# Nanobody Edits Against the ChsH2 C-terminal OB-fold Domain

The target is the ChsH2 C-terminal OB-fold domain-containing protein from Chloroflexota, and the binder is a nanobody. Both chains are numbered sequentially as shown.

Target sequence: MINEYKNGLTKNRIIGALCPKCETKFLLPRPICNVCNNNNLEHIELSGKGVVIGFTQVAVVPTKMSKIGFSAENPYWTCIVALEEGINIPAVLNVTGIDSFKQPFIGMKVSAVFGRENRIYFEPI

Starting binder sequence: QVQLQESGGGLVQAGGSLRLSCAASGRSFIVLDMGWYRQAPGKERELVATITIYDTTNYADSVRGRFTIARDNAKNTVYLQMNSLNPEDTAVYYCNALIVNLRTFANYHYWGQGTQVTVSS

A model of the two together, with the target as the first chain:
Amino acid sequence: MINEYKNGLTKNRIIGALCPKCETKFLLPRPICNVCNNNNLEHIELSGKGVVIGFTQVAVVPTKMSKIGFSAENPYWTCIVALEEGINIPAVLNVTGIDSFKQPFIGMKVSAVFGRENRIYFEPI
Amino acid sequence: QVQLQESGGGLVQAGGSLRLSCAASGRSFIVLDMGWYRQAPGKERELVATITIYDTTNYADSVRGRFTIARDNAKNTVYLQMNSLNPEDTAVYYCNALIVNLRTFANYHYWGQGTQVTVSS
């Protein structure tokens, strides 16, 4: 299950699961629906599109992030994205590739970008 | 705390038109996808039309070309324009929305109470 998810990320795909009985969708492939206990779930590709539902600026950066240039003077954003499928993903939010004055806001439309080390971050659309 | 309220149903002659509306109200929420379903007496609830937050639409084959779904994100409202109605369209029409609660981050499908559409011959 987790290997299928990681393999999907290397192909720029987000692989989740759909329970055809109750129509619940899950971020990761899984054998059993924890809502209705159906054991015949389908793998689905998630859109990677959604909206920001929460965000924070990280100015006291972890060592890993400071090694790539983030600091109190160059902070980064984290967010929670609700995908249009109704699945929430915490991730880094990169707004630096758009107009220099744009800040995150609740409801900002974003799409997934597939980074190194099987990581997903989001960018404004 | 979020509620969906349908309106616009009623009795109409075959060949006529109706426009359904469904507004989401409440506090601290974002509406993701919205749609319309219907249930005729003695039948299962069936999909009529859906629309994503990016305005991508999907229609049941039985209504394609006659019904149009649209949304107004500023009002958290979805509309269903129903043209060329026939008696087989008679049903209770339900609004559905996938909604994010911004206080709990719980995502849930909400259903309206339904609005009756009756098409007479």

Every structure and every binding outcome here is computed, and none has been measured in a laboratory.

## 1. I to F at position 30

Position 30 sits in the binder's first loop (CDR1). If I30 becomes phenylalanine, what verdict describes the effect on predicted binding?

Decline. The mutant is predicted to bind less well, so the starting design remains the working design. The edit trades one greasy side chain for a bulkier, aromatic one. Neither version has a pose the model is sure of, so there are no dependable contacts to explain the drop.

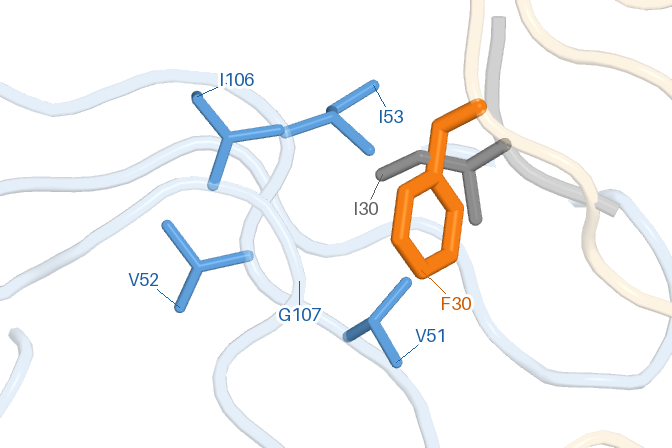
Close-up of I to F at position 30, with the old side chain in gray, the new one in orange and target residues V51, V52, I53, I106 and G107 in blue. Each close-up shows one of several predicted models, with close polar atoms joined by dashes; only those that persist from model to model count as bonds in the text.

## 2. L to N at position 98, with F to I at position 105

Both positions lie in the third loop (CDR3). Does predicted binding rise when L98 becomes asparagine and F105 becomes isoleucine?

No, it is expected to fall, and the working design stays as it is. One edit replaces a greasy side chain with a polar one; the other removes an aromatic ring but stays greasy. The two arrive together, so neither can be blamed alone, and the pose is again too uncertain to show what either residue does.

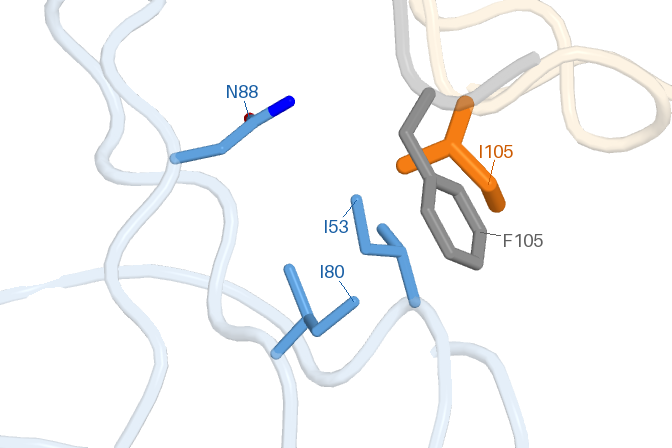
Close-up of F to I at position 105, with target residues I53, I80 and N88.

## 3. L to W at position 32

L32 is in the first loop. Should we expect a change to tryptophan to leave predicted binding intact, or to alter it?

It alters it, for the worse, and the edit is not kept. Tryptophan is much larger than leucine, so it needs more room. Whether lack of room is the problem here can't be told, because the model places neither version with confidence.

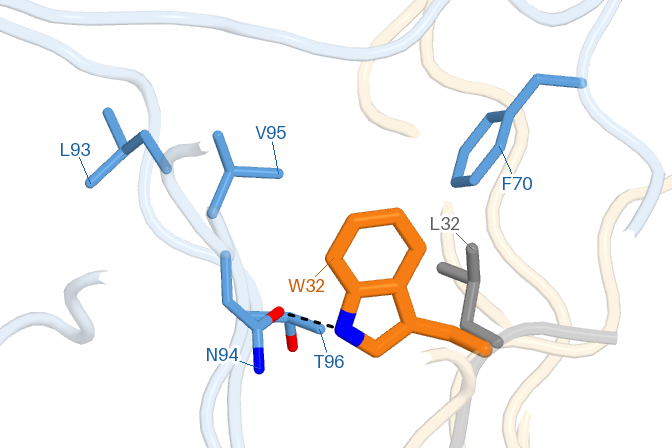
Close-up of L to W at position 32, the old binder laid onto the new pose, with target residues F70, L93, N94, V95 and T96.

## 4. I to T at position 30, F to W at position 105, N to P at position 107

This mutant carries one edit in the first loop and two in the third. Which way does predicted binding move?

Downward, so the working design is unchanged. Threonine is smaller and more polar than isoleucine, tryptophan keeps an aromatic ring at 105, and proline gives up asparagine's polar side chain at 107. Three edits at once, with no trustworthy pose before or after, leave the cause open.

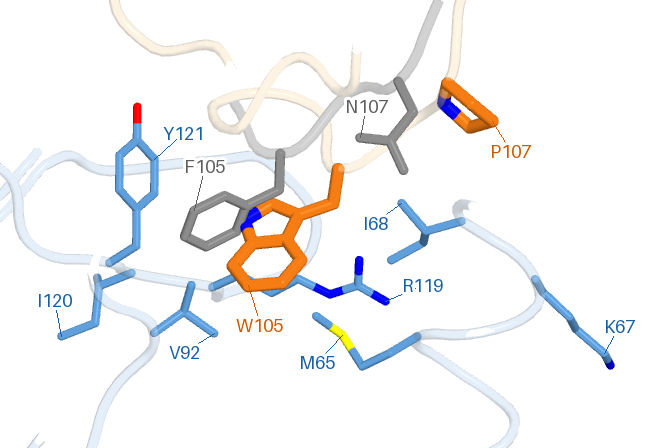
Close-up of F to W at position 105 and N to P at position 107, the old binder laid onto the new pose, with target residues M65, K67, I68, V92, R119, I120 and Y121.

## 5. D to K at position 33

Position 33 is in the first loop. What verdict does D to K, a full reversal of charge, earn for predicted binding?

Unfavourable: binding is modelled as weaker, and D33 stays in the working design. A charge reversal matters most when charged partners are close by, but the uncertain poses don't establish which target residues this one would meet.

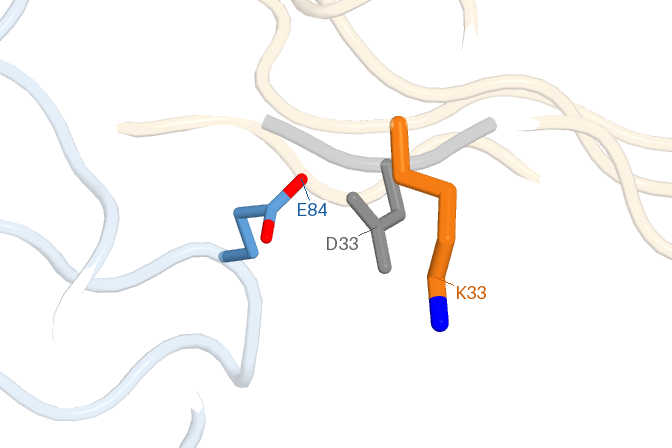
Close-up of D to K at position 33, with target residue E84.

## 6. F to H at position 105

Back to the third loop, with a single edit. If F105 becomes histidine, what verdict fits the predicted effect?

Improvement, and a large one. This mutant becomes the working design, and the model now places the binder with confidence. H105 rests against the target's I53, while its own backbone hydrogen-bonds to the target's N88. Histidine keeps an aromatic ring but is more polar than phenylalanine, which may suit this spot. That is only an inference, since the old F105 has no reliable contacts to compare.

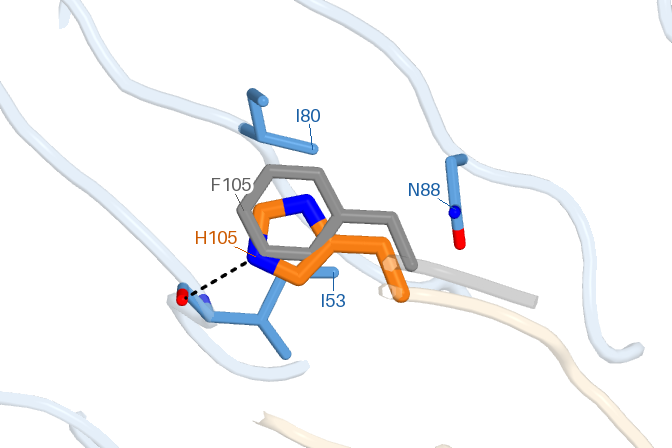
Close-up of F to H at position 105, with target residues I53, I80 and N88.

## 7. T to R at position 56, with N to H at position 107

Position 56 is in the second loop (CDR2), and 107 is in the third. Does predicted binding rise with this pair?

No, it is expected to fall, and neither edit is kept. Yet there is a gain: T56 has no lasting contact with the target, while R56 forms a salt bridge with the target's E84. At 107, asparagine hydrogen-bonds to the backbone of the target's G86 and to N88. Histidine keeps only the N88 bond, though it lies against both residues. The lost bond may contribute, but the contacts don't settle it.

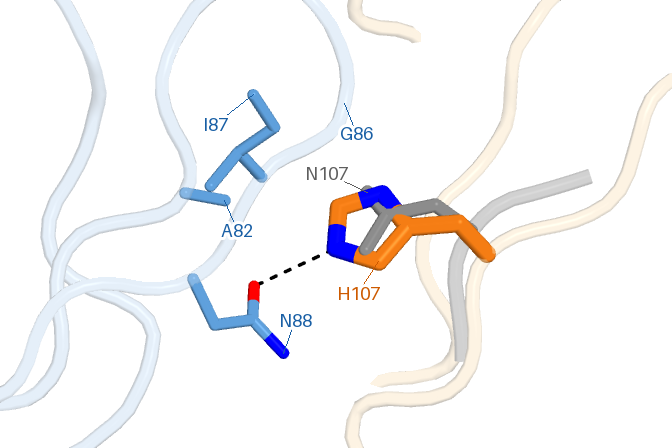
Close-up of N to H at position 107, with target residues A82, G86, I87 and N88.

## 8. D to G at position 33, I to R at position 53, Y to L at position 54

One edit falls in the first loop and two in the second. Do they leave predicted binding intact, or change it?

They change it, for the worse, and the working design stands. In that design, Y54 lies against the target's K49, K109 and I125 and hydrogen-bonds to the backbone of G50 and V110. L54 keeps K109, gains E84 and loses the rest. R53 rests against V51, and G33 gives up D33's faint contact with E84. The whole pose also shifts, costing I30 its place against V51. Leucine's smaller, non-aromatic side chain may cover less of the target, but three edits share this result.

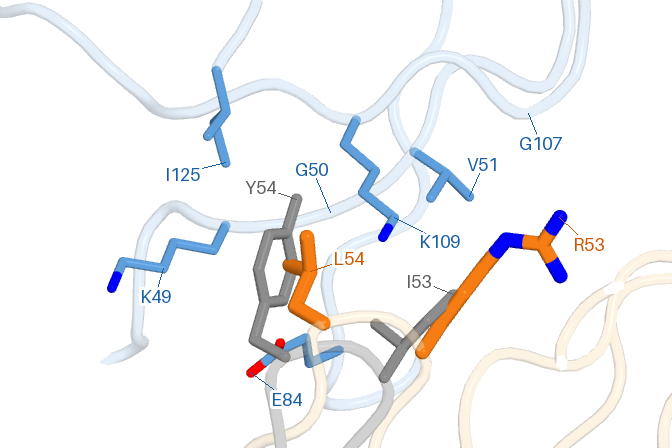
Close-up of Y to L at position 54 and I to R at position 53, with target residues K49, G50, V51, E84, G107, K109 and I125.

## 9. N to E at position 107

Here N107, with its hydrogen bonds to the target's G86 backbone and N88, becomes glutamate. Which direction does predicted binding take?

Sharply downward. The edit is dropped, and the model loses its confidence in the pose. Glutamate is similar in shape to asparagine but longer and negatively charged, and the target has acidic E84 and E85 just before G86. Repulsion between like charges is a reasonable inference. As the only edit, this one accounts for the whole predicted loss.

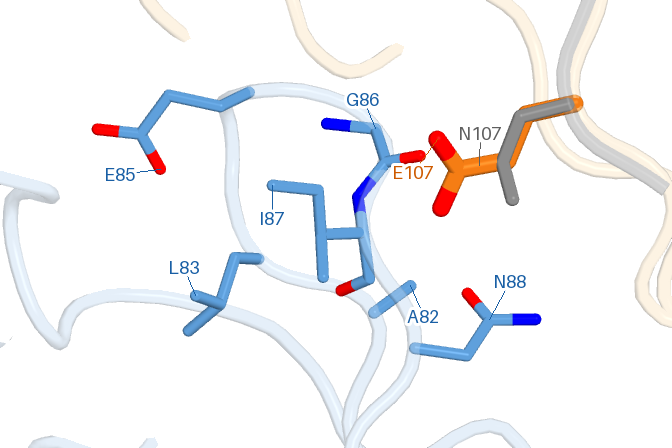
Close-up of N to E at position 107, the mutant laid onto the earlier design's pose, with target residues A82, L83, E85, G86, I87 and N88.

## 10. Y to F at position 54, with T to R at position 56

Both edits are in the second loop. What verdict does the pair earn?

Favourable: predicted binding goes up, and this mutant becomes the working design. F54 loses the hydrogen bonds Y54 made to the backbone of G50 and V110, but it still covers the target's K49, K109 and I125 and now also meets G50 and E84. R56 forms a salt bridge with E84, a natural match of opposite charges. That bridge may outweigh the lost hydrogen bonds, though the pair is not separated here.

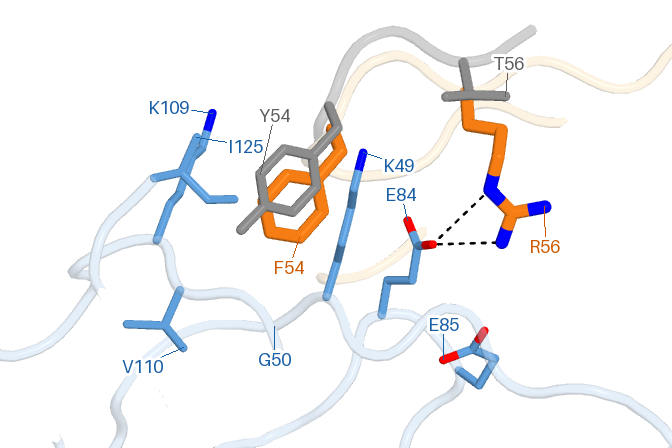
Close-up of Y to F at position 54 and T to R at position 56, with target residues K49, G50, E84, E85, K109, V110 and I125.

## 11. D to K at position 33, with N to H at position 107

What verdict sums up the predicted effect of this pair on the working design?

None. Binding is modelled as about the same, so the pair is not carried forward. K33 sits near the target's K25, a like charge, where D33 only grazed E84. H107 gives up the hydrogen bond to G86's backbone but keeps the one to N88 and lies against both residues. The binder's L98 also loses its contacts with E85 and G86. Any gains and losses seem to cancel, but the contacts don't show how.

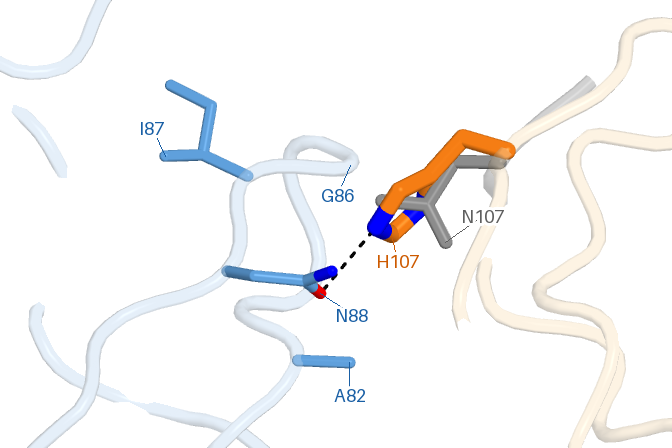
Close-up of N to H at position 107, with target residues A82, G86, I87 and N88.

## 12. I to P at position 30, with I to S at position 53

These edits touch the first and second loops. Does predicted binding rise?

No, it falls a long way. The working design is kept, and the mutant has no pose the model trusts. Beforehand, I30 rests against the target's V51, and I53 hydrogen-bonds through its backbone to K109. Serine is small and polar, and proline is rigid, so the loss of two greasy side chains may weaken this edge of the interface. Which edit matters more is unknown.

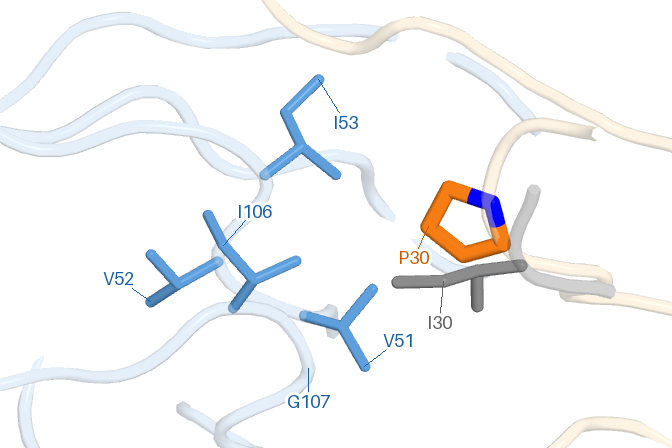
Close-up of I to P at position 30, the mutant laid onto the earlier design's pose, with target residues V51, V52, I53, I106 and G107.

## 13. D to K at position 33, A to R at position 106, N to H at position 107

Would these three edits leave predicted binding intact, or change it?

They change it, for the better, and this mutant becomes the working design. K33 again sits near the target's K25. H107 lies against G86, I87 and N88, keeping its hydrogen bond to N88, and L98 again loses E85 and G86. Without A to R at 106, the other two edits left the prediction about level, so R106 appears to tip the balance. Yet it makes no lasting contact with the target, and the contacts don't explain its benefit.

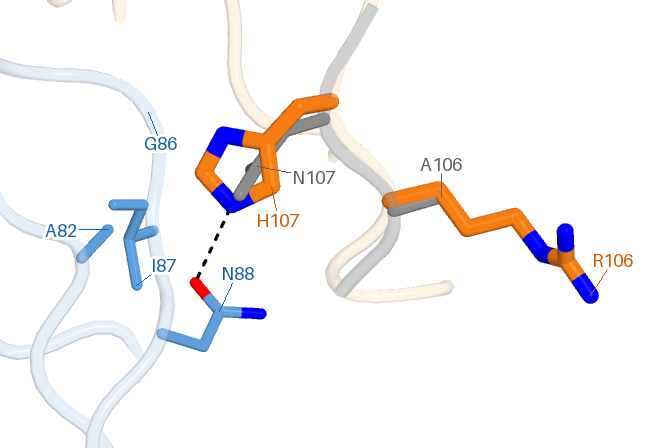
Close-up of N to H at position 107 and A to R at position 106, with target residues A82, G86, I87 and N88.

## 14. L to V at position 32

L32 now has a dependable place, against the target's A82 and E84. If it becomes valine, which way does predicted binding go?

Downward, so L32 stays. V32 makes only slight contact with L83 and E84, and the binder's H107 loses its contacts with I87 and N88. Valine is shorter than leucine, and it probably fills this spot less well.

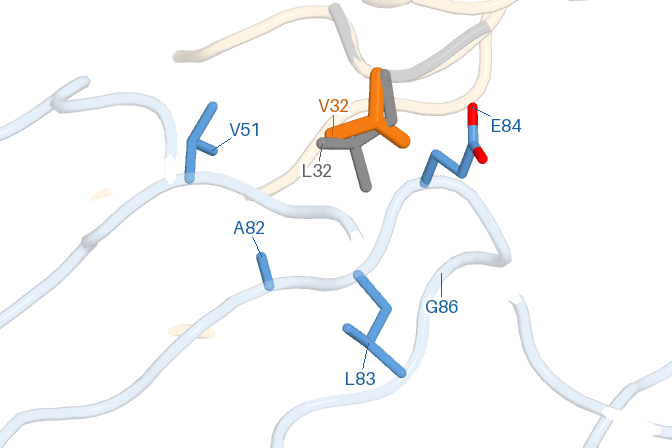
Close-up of L to V at position 32, with target residues V51, A82, L83, E84 and G86.

## 15. I to T at position 30, F to L at position 54, R to T at position 56

What verdict fits this trio, one edit in the first loop and two in the second?

Strongly unfavourable: predicted binding drops far, and the working design is kept. The binder moves to a different part of the target, where T30 meets G69, L54 meets F70, N94 and Y121, and T56 hydrogen-bonds to N94 and E123. Left behind are I30's contact with V51, F54's broad contact around K49 and K109, and R56's salt bridges with E84 and E85. Losing an aromatic ring and a positive charge together may loosen the original placement, but no single edit can be singled out.

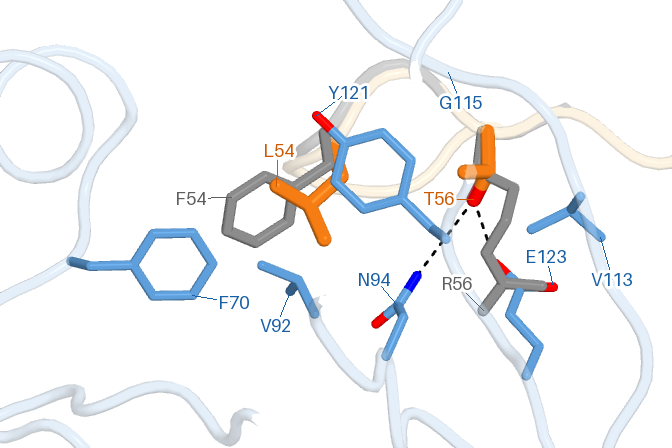
Close-up of F to L at position 54 and R to T at position 56, the old binder laid onto the new pose, with target residues F70, V92, N94, V113, G115, Y121 and E123.

## 16. H to W at position 105

In the working design, H105's side chain hydrogen-bonds to the backbone of the target's I53 and rests against that residue, while its backbone bonds to N88. If it becomes tryptophan, what verdict describes the predicted effect?

None. Binding is expected to stay about the same, and H105 is retained. W105 keeps all of those contacts and adds one with I80. Both side chains are aromatic and can hydrogen-bond, which may be why they look interchangeable here.

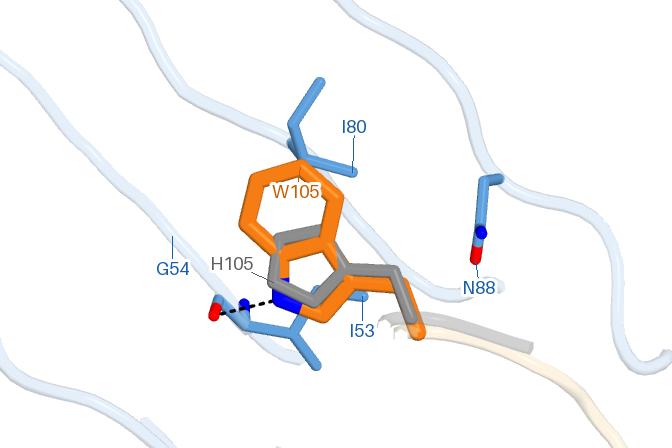
Close-up of H to W at position 105, with target residues I53, G54, I80 and N88.

## The best design overall

The best design is the mutant from trial 13. It differs from the start by D to K at 33, Y to F at 54, T to R at 56, F to H at 105, A to R at 106 and N to H at 107. Its predicted binding is far better than the starting design's, with a confidently modelled interface.

Final binder sequence: QVQLQESGGGLVQAGGSLRLSCAASGRSFIVLKMGWYRQAPGKERELVATITIFDRTNYADSVRGRFTIARDNAKNTVYLQMNSLNPEDTAVYYCNALIVNLRTHRHYHYWGQGTQVTVSS

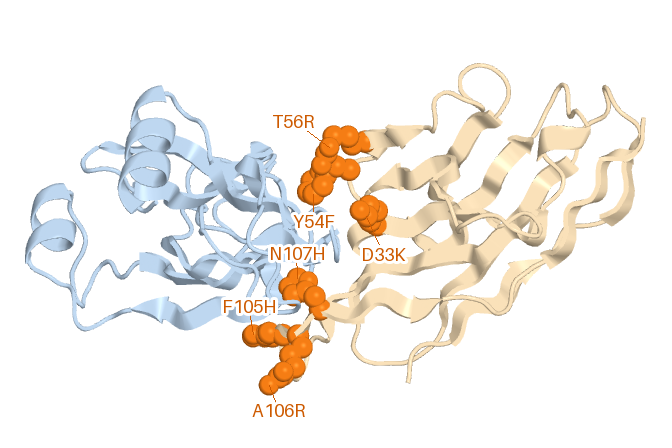
The whole final complex, with the target in pale blue, the binder in pale orange and the side chains that differ from the start as orange spheres.

## What this target wants from a binder

The clearest preference is at binder position 105. The predictions favor histidine strongly over phenylalanine, and tryptophan does about as well once the pose is settled. An aromatic side chain that can also hydrogen-bond seems to suit the target's I53 and N88.

At 107, they favor a neutral polar side chain, asparagine or histidine, beside G86 and N88. Glutamate is the edit to avoid, as it alone causes a large predicted loss.

In the second loop, they favor an aromatic side chain at 54, over K49, K109 and I125; leucine appears only in mutants that do worse. Arginine at 56 suits the acidic E84 and E85, but it was never tested alone, and it also appears in one losing pair.

Greasy side chains hold other parts of the interface. Leucine at 32 is favored over valine, and also over tryptophan, though that comparison comes from an uncertain pose. Isoleucine at 30 is never bettered. V100 and L102, never edited, rest against I53 and its neighbors.

Lysine at 33 and arginine at 106 keep their doubt. Lysine does worse alone in the starting design, yet belongs to the best one, and arginine seems to help without a visible contact.